The starting design was a nanobody (VHH) modelled with its long CDR3 loop lying along an exposed β-strand of the target, a TPM domain-containing protein from a Vulcanimicrobiota bacterium.

Target sequence: MTRHERARISRALEQAESGTTGRIAVRIVPDRRVDAMERARREFLKVGLHRHDRSNGALILVAPNARQFAVIGDRALHERVGDAFWKDVVRESQPYFARGDVVDGVVFALGRIGDALHGHFAEPDARPAE

Starting nanobody: QVKLEESGGGSVQAGGSLRLSCAASGHTVSKYDTGWFRQVPGKEREGVARIESSDGSRWYADSVRDRFTISQDNAKNTVYLQMNSLKLEDTAIYYCTLLIDTSGYYYGGVNVWGQGTQVTVSS

Predicted structure:
Amino acid sequence: MTRHERARISRALEQAESGTTGRIAVRIVPDRRVDAMERARREFLKVGLHRHDRSNGALILVAPNARQFAVIGDRALHERVGDAFWKDVVRESQPYFARGDVVDGVVFALGRIGDALHGHFAEPDARPAE
Amino acid sequence: QVKLEESGGGSVQAGGSLRLSCAASGHTVSKYDTGWFRQVPGKEREGVARIESSDGSRWYADSVRDRFTISQDNAKNTVYLQMNSLKLEDTAIYYCTLLIDTSGYYYGGVNVWGQGTQVTVSS
């Protein structure tokens, strides 16, 4: 992944998390054979998102060479967004990944998760005065 | 590991028909949401059709409604897209997809897709 591509993802990640209590991890793996669900769960644990005290962590894992990706989140995030959100994010992200636009797909998914974090997990002092 | 393989693409004259197939291995197609989407050159990608695993309901994009039919054969673990009355604008690469619900520790979904199959409609 080029420096420019890493910078695009880093900016989108910062925008998604900034002003919220949530945390998002992104993993792009080169594996040609993988179980994306199992890999995403292991990566979630490996990066420590399971120890996030608000249970609002999320992870995006992309395995472009295996033609798979996963979007997963912890319980508190799920309780606020529901099953339809995850299906929508996955369906809306899929065309990017299917045509090889990995960076665009990750940026899109980060935006969707970021919207959920801003809507449900904004930092108490980050909101504008009423 | 879940693997999807599309087939049935090719060239056909406008007004004709094609049947796309998507053979799945590693998972049962009836257990998860299945679908098709397409990438038209110079246009945004478009979802085409899907089957909801929960109740078997089907969704179609407005552009293909009444012309395309999605179905599945559980014995063959295969999803089909019957495309009738094909138009020039149906020319695209068609991808089969599978959405696997997560369970257990975390929530979300996994999407798997195939390599794609080219459909070309000519006048």

All structures and changes in binding described here were predicted by computation; none was measured. Residues are numbered sequentially along each chain, not by an antibody scheme.

The binder's Y107, G109, N111 and W113 formed backbone hydrogen bonds with the target's G73, V71, F69 and R67, respectively, much as an added strand extends a sheet. Side chains along a strand point in alternating directions. On one side, binder Y106 and V110 met the target surface around F44 and M37; on the other, binder Y107, N111 and W113 met the helical stretch from target W86 to A98. Nearby, the binder's D33 and E52 formed salt bridges with target K87 and R91.

Each new design was made from, and compared with, the best one so far, called the reference. At first this was the starting nanobody.

D33→E + I100→V left predicted binding about the same. The longer acid in CDR1 kept the salt bridge to target R91 but lost the one to K87, and the shorter valine no longer held contact with target M37. Those interactions seemed dispensable, but with nothing gained, the reference stayed.

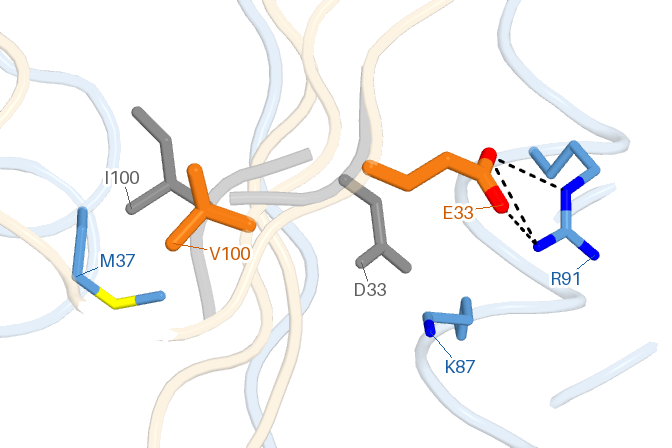
D33→E + I100→V, with old side chains in gray, new ones in orange, and target M37, K87 and R91 in blue. Here and below, any dashes link polar atoms that lie close in one sampled model; a bond that most other predictions lack is treated as absent in the text.

D101→W + N111→S was computed to be strongly unfavorable. Binder D101 had only grazed target M37 and K87, whereas N111 had rested against target F69, V90 and Q94 and hydrogen-bonded to Q94. The design could not be placed reliably on the target, and the loss could not be assigned to either mutation.

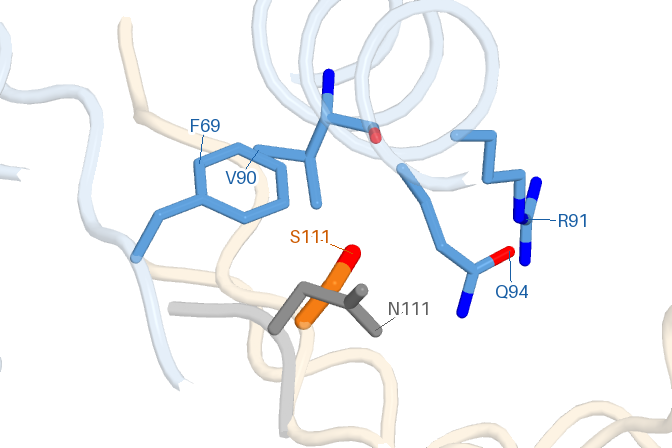
N111→S, overlaid on the reference pose, with target F69, V90, R91 and Q94.

R50→M was predicted to diminish binding greatly. This CDR2 arginine had lain against target R91, so removing one of the neighboring positive charges might have looked helpful. Instead, the binding mode became uncertain. Arginines can stack through their flat guanidinium groups despite their charge, and R50 may have done so, but the contacts did not establish a cause.

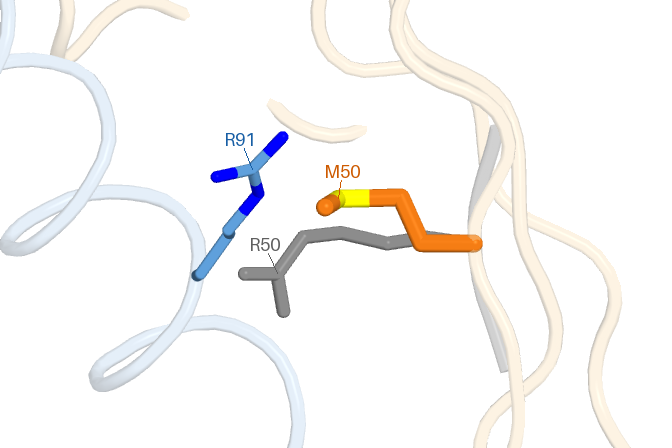
R50→M, overlaid on the reference pose, beside target R91.

For V110→Y, the predicted effect was strongly negative. The valine had nestled against target A36, M37 and A70, and with tyrosine no dependable arrangement of the complex emerged. A side chain in a paired strand has little freedom to move aside, so the ring was probably too large for this site.

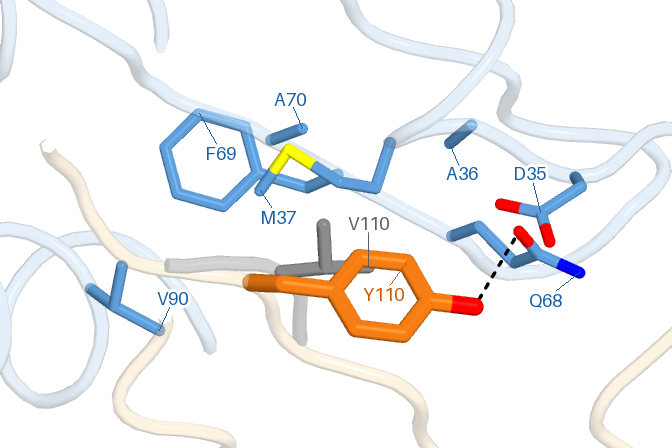
V110→Y with target D35, A36, M37, Q68, F69, A70 and V90.

R50→E + Y107→T underperformed by a wide margin in silico. Glutamate could in principle have attracted target R91, but it replaced an arginine whose loss had already been costly. Threonine was also much smaller than the tyrosine that had covered target D74, R75, H78 and W86. Either mutation could have done the damage, and the modelled complex was too uncertain to show new contacts.

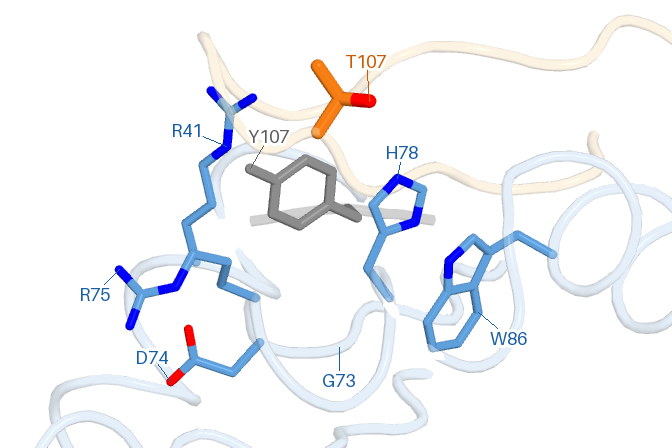
Y107→T, overlaid on the reference pose, with target R41, G73, D74, R75, H78 and W86.

S103→F + N111→S was predicted to diminish binding sharply. Binder S103 had only brushed target R41, and again the nanobody found no well-defined position. Serine at 111 had now appeared in two poor designs, which made it a suspect, although it had not been tested alone.

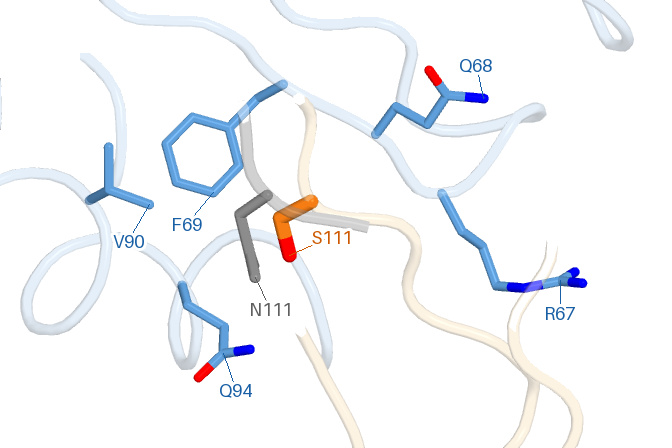
N111→S, overlaid on the reference pose, with target R67, Q68, F69, V90 and Q94.

G109→L was predicted to boost binding greatly. Glycine had offered only backbone hydrogen bonding to target V71. Leucine kept that pairing and added contact with target W86, K87 and V90, probably filling a space lined by an aromatic ring, a valine and the hydrocarbon part of a lysine. Elsewhere, binder Y95 reached target A98 and binder Y105 reached target R75, while E52 lost its salt bridge to target K87. This design became the reference, carrying L109 forward.

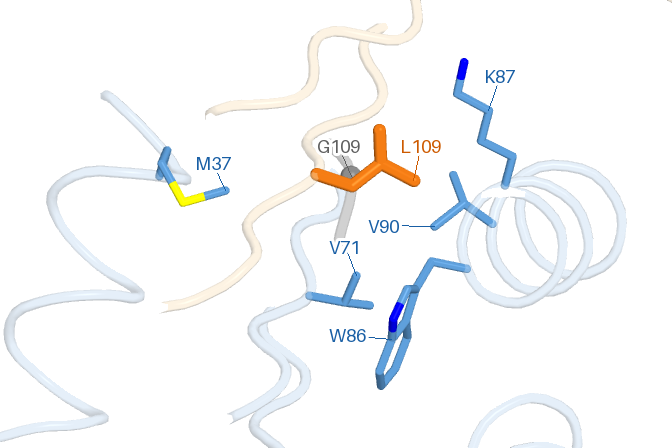
G109→L with target M37, V71, W86, K87 and V90.

Y105→G was computed to be roughly neutral. The tyrosine had leaned on target R75, which glycine hardly reached, while binder Y106 and Y107 picked up contacts with target R41 and D83, respectively. The ring at 105 appeared to contribute little, or its neighbors made up for it. The reference did not change.

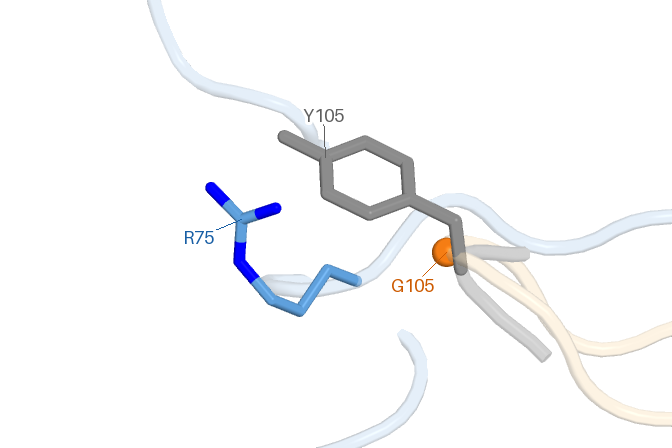
Y105→G beside target R75.

N111→H underperformed the reference in silico. Histidine preserved the backbone pairing with target F69 and stayed against V90 and Q94. It lost the hydrogen bond to target Q94, but formed one to the backbone of V90 and also touched R91. New contacts thus did not guarantee a gain; the ring may have been too bulky beside the helix.

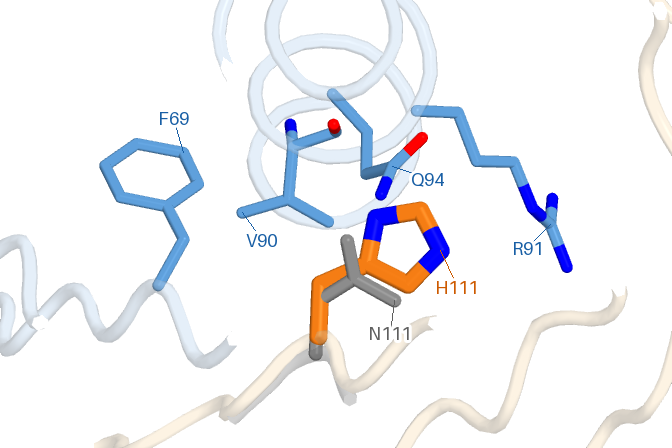
N111→H with target F69, V90, R91 and Q94.

The predicted effect of Y107→W was negative. Tryptophan bonded to the backbone of target G73 and lay against H78 and W86 just as tyrosine had, so the local contacts did not explain the result. The larger ring may have shifted the loop, since binder Y105 lost contact with target R75 and binder W113 with target Q94.

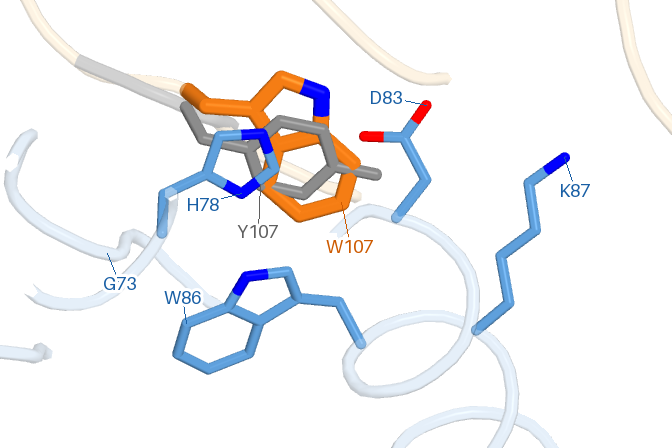
Y107→W with target G73, H78, D83, W86 and K87.

T97→S + Y106→F + L109→N was computed to be highly unfavorable. Serine gained a hydrogen bond to target Q94, and phenylalanine stayed on target F44 and I72 while trading H50 and D74 for R41 and L45. Asparagine hydrogen-bonded to the backbone of target K87 but no longer reached W86. Putting a polar amide where leucine had helped so much was a plausible cause, though the three mutations were not separated.

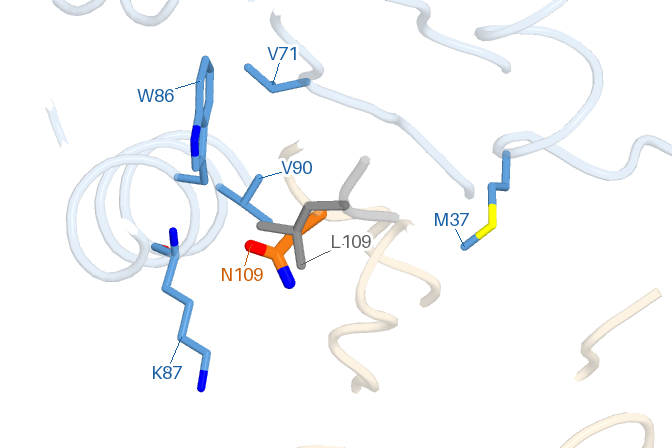
L109→N with target M37, V71, W86, K87 and V90.

D33→E + G108→I outperformed the reference in silico. Where glycine had only skimmed target M37 and V71, isoleucine settled against M37, R41 and I72. E33 again bridged only to target R91, while binder D101 gained a salt bridge with target K87. Isoleucine suits a strand and can cover nonpolar surface, and D33→E had earlier been part of a neutral design, so I108 seemed the likelier contributor, though it was not tested alone. Both mutations joined L109 in the new reference.

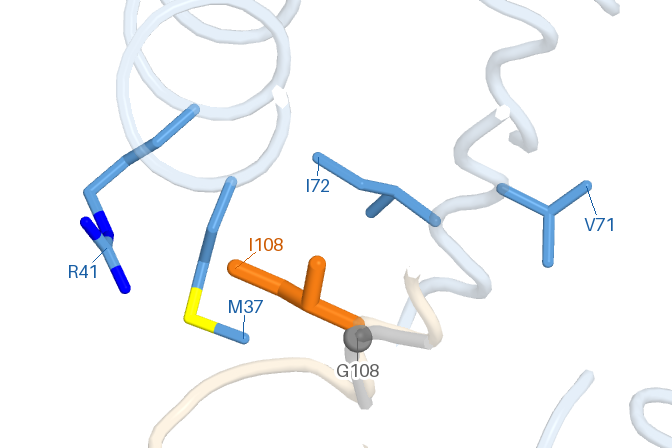
G108→I with target M37, R41, V71 and I72.

G104→D made essentially no difference to predicted binding. Neither residue made lasting contact with the target, as might be expected of a loop position facing solvent. Binder Y106 regained contact with target H50 and D74, which it had lost in the previous step, but the mutation was not kept from this design.

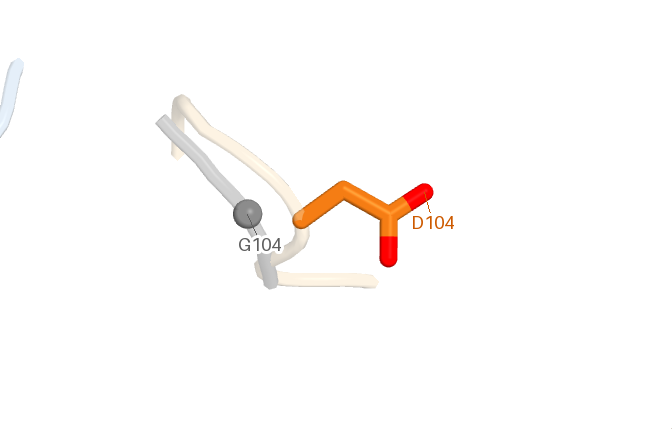
G104→D, with no target residue close enough to be drawn.

L109→F had a large negative predicted effect. The backbone pairing with target V71 survived, as did contact with W86 and K87, but the ring reached toward target D83 and left V90. The binder's Y107 also lost its contacts with target D83 and W86. Positions 107 and 109 lay on the same face of the strand, so phenylalanine probably crowded its neighbor. Shape seemed to matter here as well as hydrophobicity.

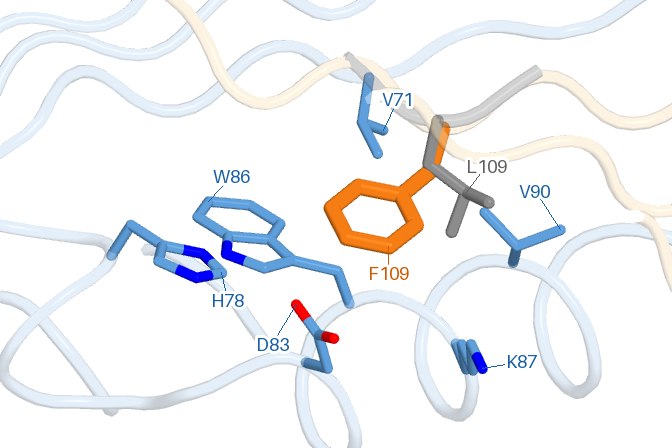
L109→F with target V71, H78, D83, W86, K87 and V90.

Y106→M performed about as well as the reference in silico and was not carried forward. Methionine held on to target F44 and I72 but lost R41, while the binder's framework R45 gained a hydrogen bond to the backbone of target R91. A flexible nonpolar side chain could apparently stand in for tyrosine on this patch.

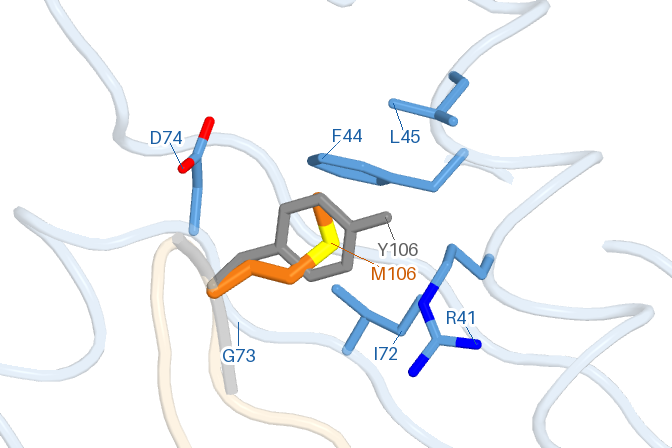
Y106→M with target R41, F44, L45, I72, G73 and D74.

G104→D + Y106→W + N111→A was computed to be favorable. Tryptophan retained the contacts with target R41, F44 and I72 and spread onto L45, H50 and D74, while D104 only approached target R41. Alanine kept the backbone pairing with target F69 but gave up contact with V90 and Q94, and the backbone of binder V112 gained a hydrogen bond to that glutamine. Because G104→D alone had been neutral, the gain probably came from the broader ring at 106, the smaller side chain at 111, or both. Asparagine at 111 was evidently not essential in this setting, so its absence alone was a doubtful explanation for the earlier serine designs. All three mutations were kept.

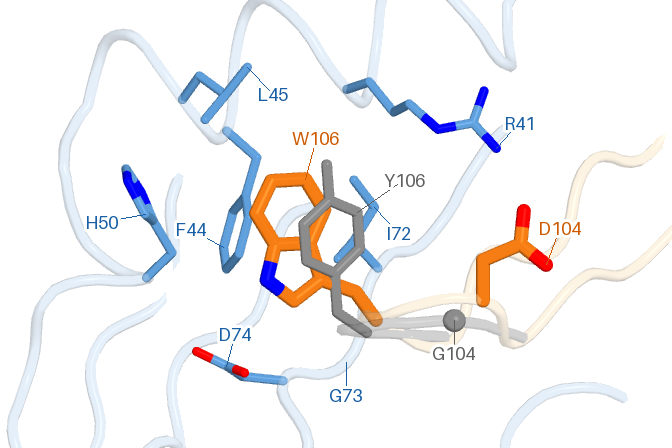
Y106→W and G104→D with target R41, F44, L45, H50, I72, G73 and D74.

That design was the best overall. It carried D33→E + G104→D + Y106→W + G108→I + G109→L + N111→A, far outperformed the starting nanobody in silico, and had a confidently modelled interface.

Final nanobody: QVKLEESGGGSVQAGGSLRLSCAASGHTVSKYETGWFRQVPGKEREGVARIESSDGSRWYADSVRDRFTISQDNAKNTVYLQMNSLKLEDTAIYYCTLLIDTSDYWYILVAVWGQGTQVTVSS

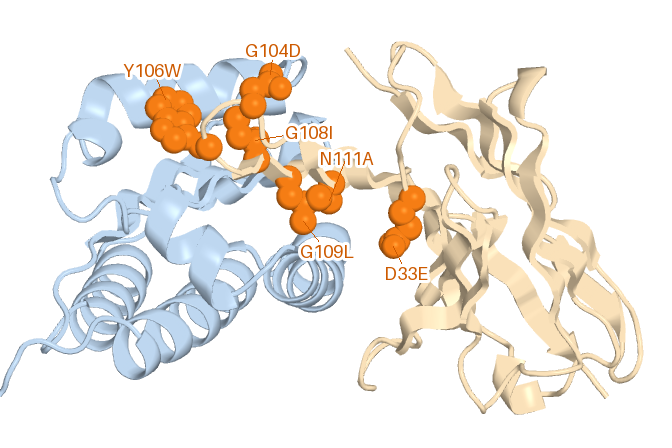
The whole final complex, with the target in pale blue, the binder in pale orange, and side chains that differ from the start as orange spheres.

The predictions favored a binder that paired its backbone with the target strand from R67 to G73 and covered the surface on both sides with well-fitted, largely nonpolar side chains. The clearest case was leucine at binder position 109, against target W86, K87 and V90. On that same face, the best design retained Y107 against target H78 and W86, and W113 against target F69, F97 and A98, although W113 was never varied. Alanine sufficed at 111. On the opposite face, the favored designs had a large hydrophobic residue at 106 over target F44 and I72, isoleucine at 108 beside target M37, and a compact valine at 110. Support for W106, I108 and A111 came only from combined mutations.

Around the strand, the predictions favored keeping binder R50, accepted either acid at 33 opposite target R91, and were largely indifferent to the mutations at 104 and 105. They argued against replacing R50 and against oversized side chains along the strand: tryptophan at 107, phenylalanine at 109, tyrosine at 110 and histidine at 111. With less certainty, they also disfavored the small polar residues threonine at 107, asparagine at 109 and serine at 111.